The target was a DUF503 domain-containing protein from Bacillota. Its binding site combined an acidic helix, a neighbouring strand and nearby loops.

Target sequence: MIVGTAKIYLYANWVHSLKEKRMVIKSIIGKAKHRFNISIAEIENQDYHQSIVIGIACVSNSTRMANTVIQNVIEFIEENTEAVVEKVETEIL

Starting nanobody: EVQLVESGGGLVQAGGSLRLSCAASGSISGFLSMGWYRQAPGKQRVVVASISNSGSIFYSNSVKGRFTISRDNAKNTVYLQMNSLKPEDTAVYYCWLLLTNVPRYWGQGTQVTVSS

The predicted pose of the binder on its target:
């Protein structure tokens, strides 16, 4: 069993409240869940308004497919938010 | 260590064209995507175009149909062909490189100015 994981670090410089942050995160997560069969959530920096860390996981039978899904999710997120993706950490388990 | 070197900016009249290039040097491992952001005076950086390791291409709606991104994998270089330029395309254009497990790399920026 292969588990593909990624942490996606985003910066939303216009966000000045946890309410605004929650709206950005809910939009990203909702859209990604609709498009992909993945687990996705905010996993870090809950107390910081402008710093967003989203974790994703997918189950696969191959490392290549896991990496492809992760890449497709990253691309989708960049296309569907004004927040800047600053870093992506990936790990195949 | 990776460095990004941008070139090709300048002043052009509305309706004109420019071609930007960005060469990545150094050790490239874990390539995810390369692309271009732009920043107009007093505004945030916004995405212009990107190309992924799978060859998938994205354009922002404001440039779709006018700009073309391409990549020369052998040279680790991306190009942005900008046609039908408008005054609202005036900005500093930043090349970027996204690799796994390190912060995104940014170029120094190149000025593009479109006069009416």
């Amino acid at each position: 069993m292969i588990v593909g994981t990624a942490k996606i670090y985003l910066y939303a410089n216009w966000v000045h409240s946890l309410k605004e942050k929650r709206m950005v995160i809910k939009s990203i997560i909702g859209k990604a869940k609709h498009r992909f069969n993945i687990s996705i959530a905010e996993i870090e920096n809950q107390d910081y308004h402008q710093s967003i860390v989203i974790g994703i996981a997918c189950v696969s039978n191959s490392t290549r497919m896991a990496n492809t899904v992760i890449q497709n999710v990253i691309e989708f997120i960049e296309e569907n938010t004004e927040a800047v993706v600053e870093k992506v950490e990936t790990e195949i388990l | 260590e990776v460095q990004l070197v941008e070139s090709g900016g300048g002043l052009v009249q509305a309706g004109g064209s420019l071609r930007l290039s960005c060469a990545a040097s150094g050790s490239i491992s874990g390539f995810l995507s390369m692309g271009w952001y732009r920043q107009a005076p007093g505004k945030q950086r916004v995405v212009v175009a990107s190309i992924s390791n799978s060859g998938s291409i994205f354009y922002s709606n404001s440039v779709k149909g006018r700009f073309t991104i391409s990549r020369d994998n052998a040279k680790n270089t991306v190009y942005l062909q900008m046609n039908s330029l408008k005054p609202e395309d005036t900005a500093v254009y930043y090349c970027w490189l996204l690799l796994t497990n390190v912060p995104r790399y940014w170029g120094q920026g190149t000025q593009v100015t479109v006069s009416s």

All structures were predicted, and every binding outcome was computed from them rather than measured. Numbering is sequential along each chain, not by an antibody scheme.

Initially, the binder's CDR3 loop paired its backbone with the strand at target Glu86 and Val88, while CDR1 and CDR2 met the helix. The framework touched target Asn13 and Val84. Each step altered the parent, meaning the best design so far.

Bearing Ser33Lys/Pro103Tyr, the binder was predicted to bind with about unchanged strength. In CDR1, Lys33 made a salt bridge to target Glu78, which serine had only grazed, and in CDR3, Tyr103 packed more fully against target Glu86 and Lys87. Lost hydrogen bonds to target Glu75 and Thr90 may have offset these gains, and the parent stayed.

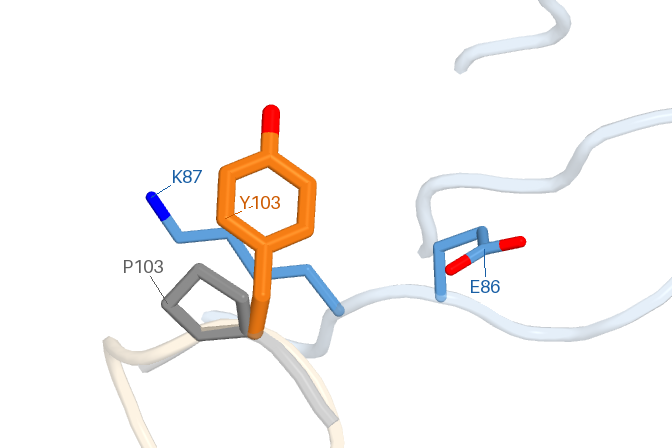
Pro103Tyr is shown beside target Glu86 and Lys87, with the old side chain gray, the new one orange and target residues blue. Throughout, dashed lines are the polar contacts of just the one model drawn; only those that persist from model to model count as bonds in the text.

The Leu32Ile/Phe58Lys variant seemed, in the model, to bind far more strongly and became the parent. Ile32 in CDR1 kept leucine's contacts with target Gln71 and Val88 and also reached the hydrophobic Ile74. Lys58 in CDR2 lay against target Glu79 as phenylalanine had, but brought a complementary charge. Either change, or both, could explain the gain.

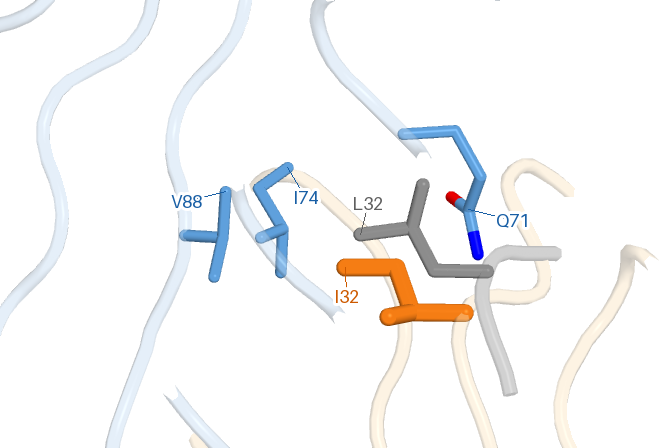
Leu32Ile is shown with target Gln71, Ile74 and Val88.

Introducing Ser54Glu gave much looser predicted binding. This CDR2 serine had hydrogen-bonded to target Glu75, and the variant could not be placed reliably on the target. Repulsion between the two carboxylates was a likely cause.

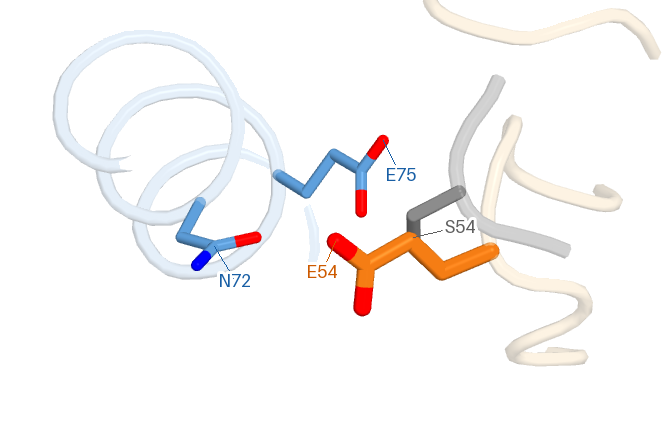
Ser54Glu is shown with target Asn72 and Glu75.

Under Ser33Val, computed affinity held steady, and the parent was retained. Valine replaced the hydrogen bond that serine now made to target Glu78 with simple packing. Nearby, the binder lost some hydrogen bonds to the helix and gained others, perhaps balancing the exchange.

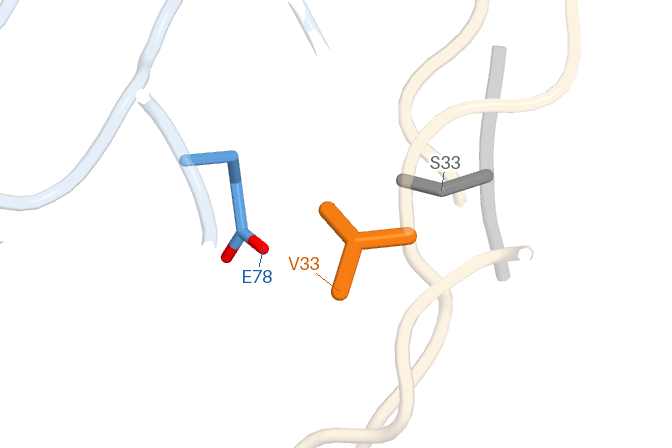
Ser33Val is shown with target Glu78.

Ile32Asp amounted to a large downgrade in predicted binding. Isoleucine had rested against target Ile74 and Val88, whereas aspartate left no dependable model of the complex. Burying a charge against that hydrophobic patch was probably too costly.

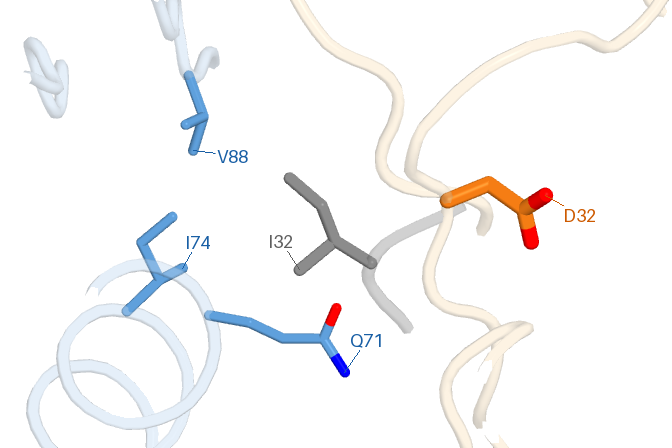
Ile32Asp is shown with target Gln71, Ile74 and Val88.

Bearing Ser33Tyr/Ser56Lys, the binder was predicted to bind less strongly. Tyr33 kept a hydrogen bond to target Glu78 and added packing there and on Glu75, while Lys56 in CDR2 turned a hydrogen bond to target Glu79 into a salt bridge. These apparently favorable contacts did not explain the decline.

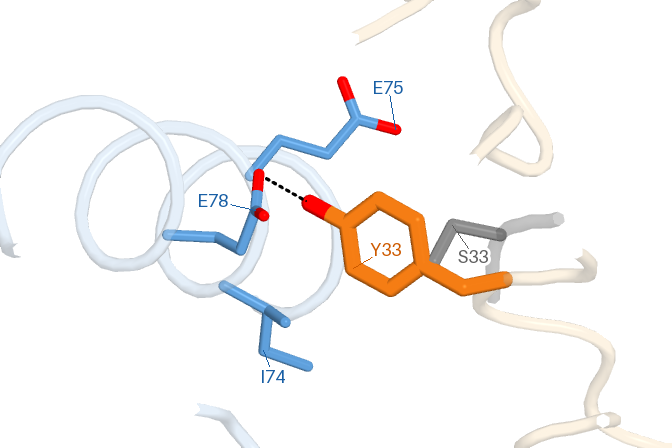
Ser33Tyr is shown with target Ile74, Glu75 and Glu78.

The Trp96Phe variant appeared in the prediction to bind more strongly and was carried forward. Both rings, at the base of CDR3, only brushed target Glu78. However, binder Tyr37 regained a contact with target Val84 that had disappeared with Leu32Ile/Phe58Lys, suggesting that the smaller ring let the framework settle closer.

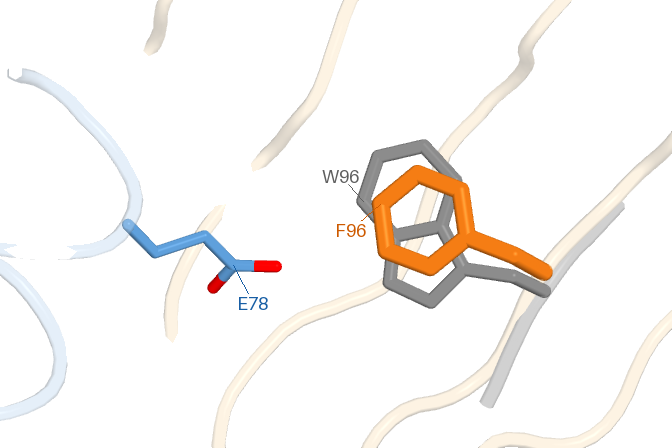
Trp96Phe is shown with target Glu78.

Introducing Arg104Ala left predicted binding steady, so the parent kept arginine. Alanine preserved CDR3's backbone pairing with target Glu86 but gave up the salt bridge to Glu78 and contacts with Val84 and Val85. Possibly in compensation, binder Lys58 found the backbone of target Glu78 and Thr81, and binder Trp106 met target Val84.

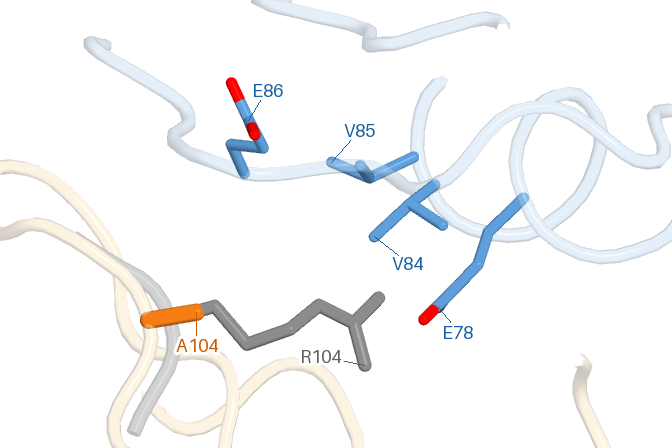
Arg104Ala is shown with target Glu78, Val84, Val85 and Glu86.

Under Ser33Tyr alone, computed affinity fell sharply. Tyrosine leaned on target Glu78 without serine's hydrogen bond, and binder Ser52 and Ser54 lost bonds to target Glu75. The bulky ring may have disturbed the fit of CDR2 against the helix.

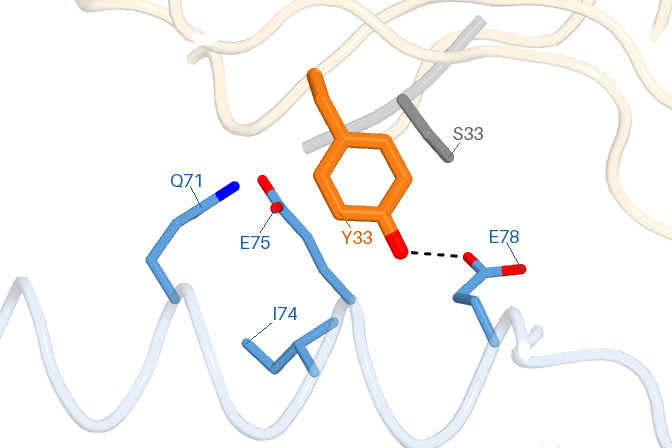
Ser33Tyr is shown with target Gln71, Ile74, Glu75 and Glu78.

Ser50Leu was an upgrade to predicted binding and entered the parent. This CDR2 serine had made no lasting target contact, whereas leucine reached target Glu78. It probably filled a gap, since even glutamate offers nonpolar carbons for packing. Binder Ser52 also gained a hydrogen bond to target Glu79.

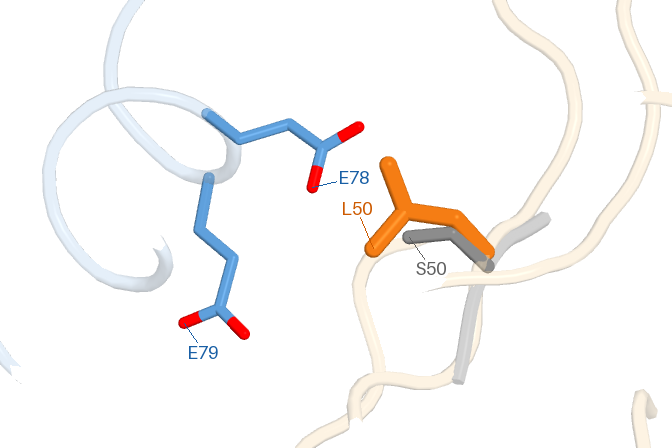
Ser50Leu is shown with target Glu78 and Glu79.

Bearing Ser54His, the binder was expected to bind far less strongly. Histidine still hydrogen-bonded to target Glu75, so the contacts offered no explanation. Together with the glutamate result, this suggested a position suited to a small side chain.

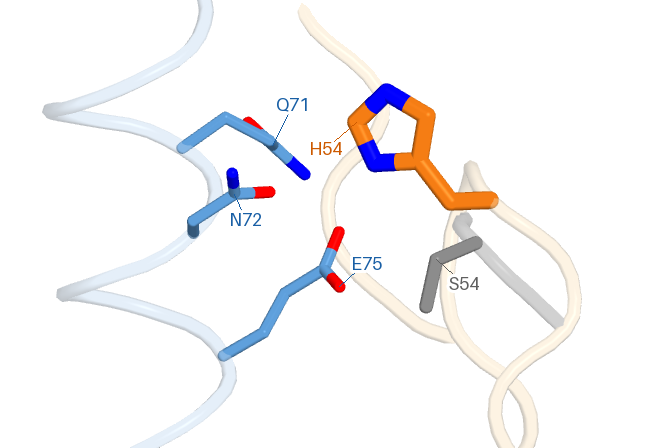
Ser54His is shown with target Gln71, Asn72 and Glu75.

The Leu98Phe variant seemed, as modelled, to bind much more weakly than the parent. Leucine in CDR3 had touched target Val85, and phenylalanine additionally reached Glu78, Lys87 and Val88. Yet binder Ser56 lost its bond to target Glu79 and binder Arg104 its packing on the strand, so accommodating the ring may have strained the wider interface.

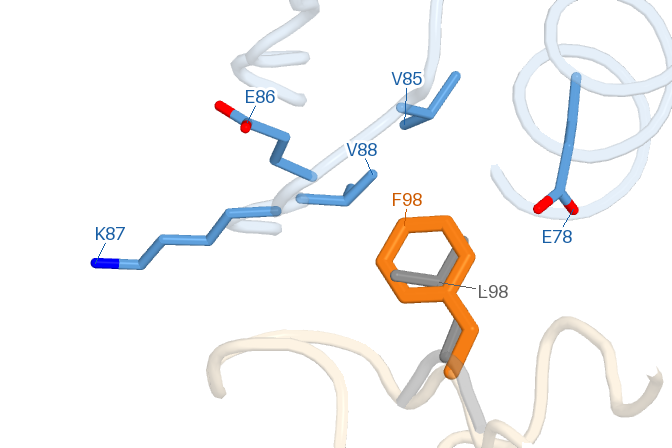
Leu98Phe is shown with target Glu78 and Val85 through Val88.

Introducing Asn101Ile greatly loosened predicted binding. This CDR3 asparagine had paired backbones with target Val88 and hydrogen-bonded to the backbone of Thr90. Isoleucine lost both bonds and merely skimmed Thr90. Its branched, nonpolar side chain could not donate a hydrogen bond and perhaps displaced the loop.

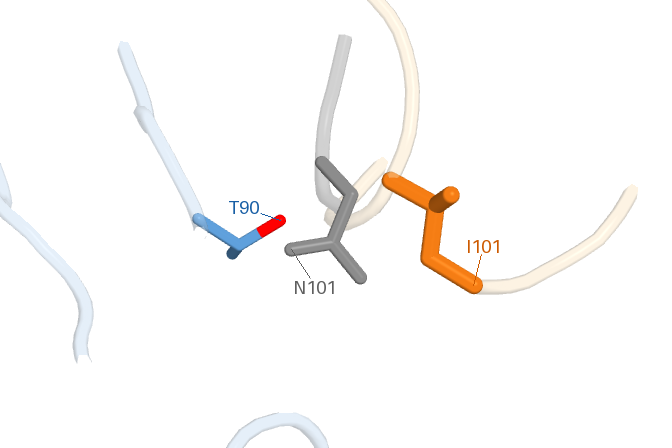
Asn101Ile is shown with target Thr90, the old binder superimposed on the new pose.

Under Arg104Ala, now in a parent containing Leu50, computed affinity rose, and the change was kept. Alanine again preserved the pairing with target Glu86 and surrendered the Glu78 salt bridge, while framework Gln44 and Arg45 formed new hydrogen bonds with target Asn13. Only Ser50Leu distinguished this parent from the one in the earlier attempt, so leucine's packing on target Glu78 may have altered the value of an arginine there.

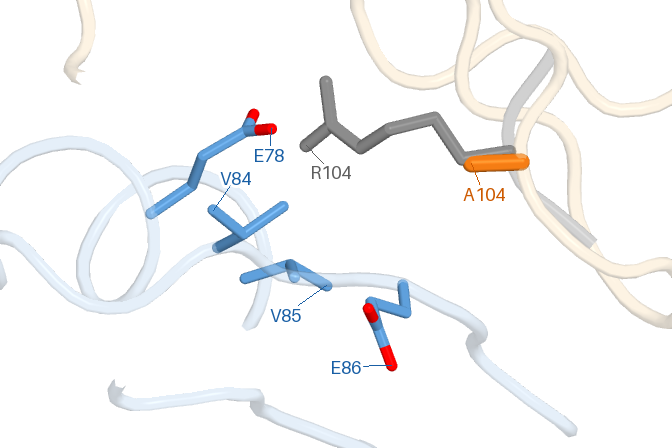
Arg104Ala is shown with target Glu78 and Val84 through Glu86.

Ser33Gly counted as a downgrade to predicted binding. Glycine lost the hydrogen bond to target Glu78 and made no stable contact in its place. Added flexibility in CDR1 may also have contributed.

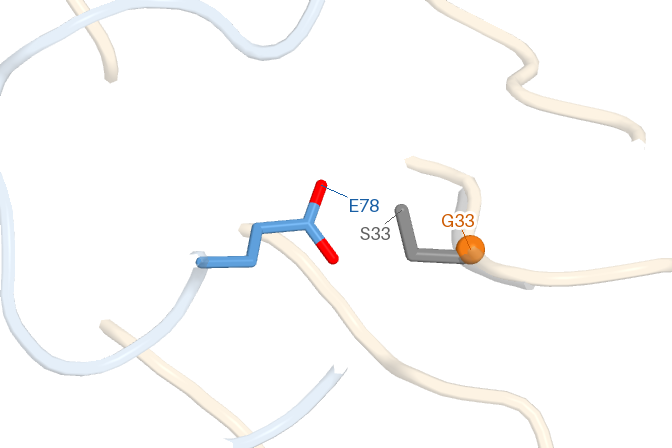
Ser33Gly is shown with target Glu78.

Bearing Asn101His, the binder had about the same predicted affinity, and the parent stood. Unlike isoleucine, histidine preserved the bonds to the backbone of target Val88 and Thr90. It added packing on target Glu89 and Thr90 and another bond to the latter, but keeping the original bonds apparently mattered more.

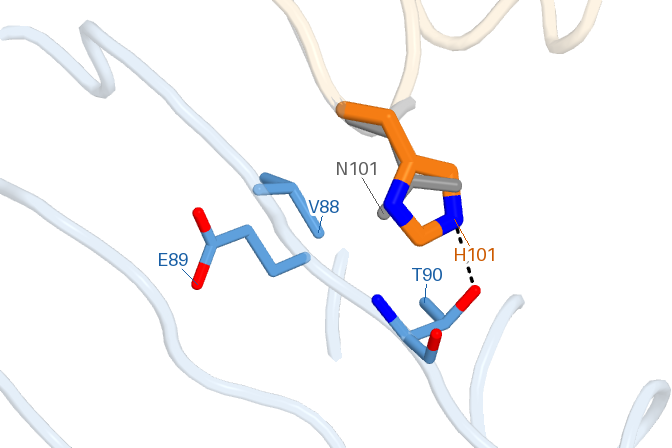
Asn101His is shown with target Val88, Glu89 and Thr90.

The Lys58Asn/Ala104Arg variant appeared in the model to bind far less strongly. Asn58 still touched target Glu79 but lacked lysine's charge and its bonds to the backbone of Glu78 and Thr81. Arg104 recovered its salt bridge to target Glu78, while the framework lost contacts with target Asn13. Restoring arginine undid an earlier gain, and the size of the drop suggested that losing lysine also hurt.

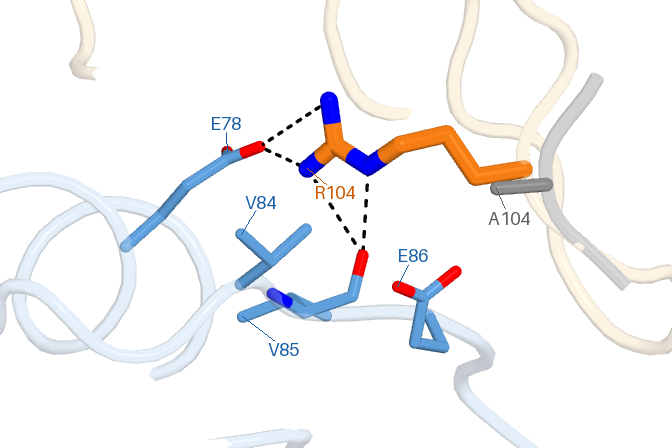
Ala104Arg is shown with target Glu78, Val84, Val85 and Glu86.

Introducing Ser33Thr gave looser predicted binding. Threonine retained the hydrogen bond to target Glu78 and added packing against it, so the contacts left the loss unexplained. Branching alone was an unlikely cause, because an earlier parent had tolerated valine.

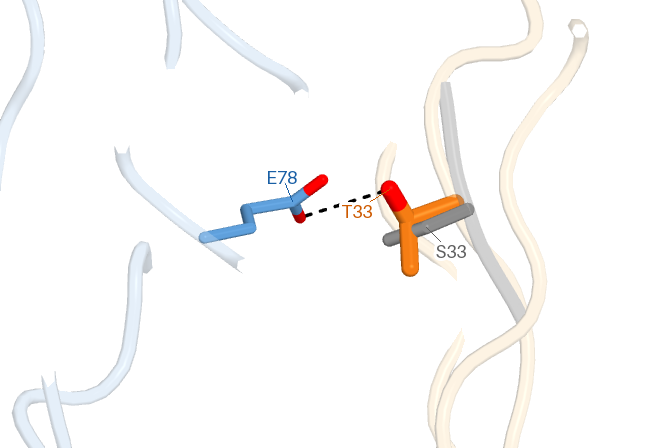
Ser33Thr is shown with target Glu78.

Under Leu98Pro, computed affinity dropped steeply. Proline scarcely reached target Val85, where leucine had packed, and the binder shifted. Despite some new strand contacts, binder Ile32 left target Ile74 and binder Ser33 lost its bond to target Glu78. Proline's constrained backbone probably reshaped CDR3.

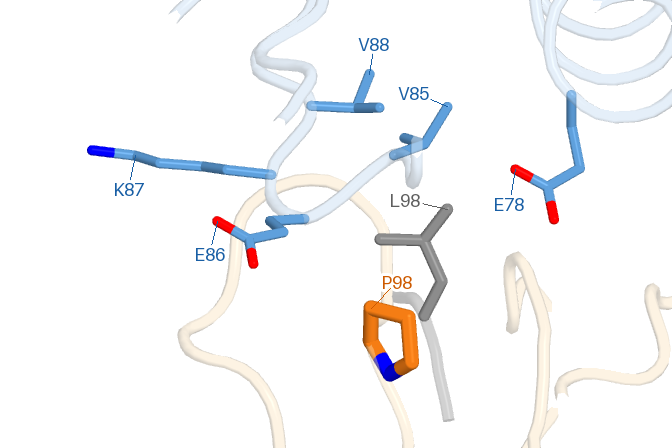
Leu98Pro is shown with target Glu78 and Val85 through Val88.

The best design carried Leu32Ile/Ser50Leu/Phe58Lys/Trp96Phe/Arg104Ala. Its interface was modelled with confidence, and it was predicted to bind far more strongly than the starting nanobody.

Final sequence: EVQLVESGGGLVQAGGSLRLSCAASGSISGFISMGWYRQAPGKQRVVVALISNSGSIKYSNSVKGRFTISRDNAKNTVYLQMNSLKPEDTAVYYCFLLLTNVPAYWGQGTQVTVSS

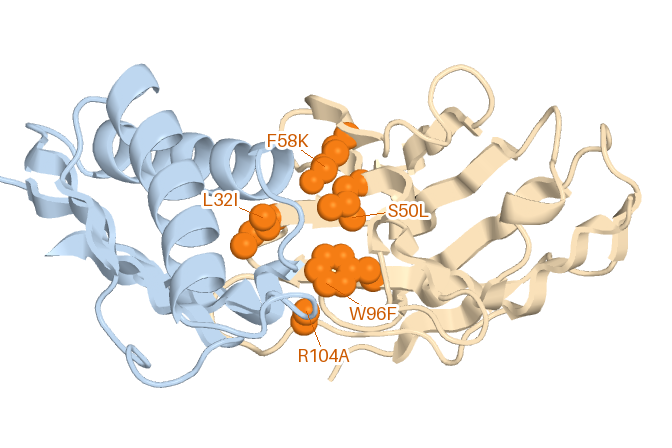
The final complex is shown with the target pale blue, the binder pale orange and the changed side chains as orange spheres.

Along the target's strand, the predictions favored backbone pairing from binder positions 101 and 104, with asparagine or histidine at 101 and, once Leu50 was present, alanine at 104. They also favored hydrophobic side chains of fitted size: Ile32 against target Ile74 and Val88, Leu98 against target Val85, and Phe96 with the framework aromatics around target Val84. Along the acidic helix, the preferred binder offered hydrogen bonds from serines at 33, 52, 54 and 56, packing from Leu50, and a positive Lys58 reaching the target backbone, although the benefits of Ile32 and Lys58 were never fully separated.

The predictions argued against acidic residues at 32 or 54, larger rings at 33, 54 or 98, glycine or threonine at 33, proline at 98 and isoleucine at 101. Extra contacts alone did not ensure stronger predicted binding, and a change that was neutral in one parent could help in another.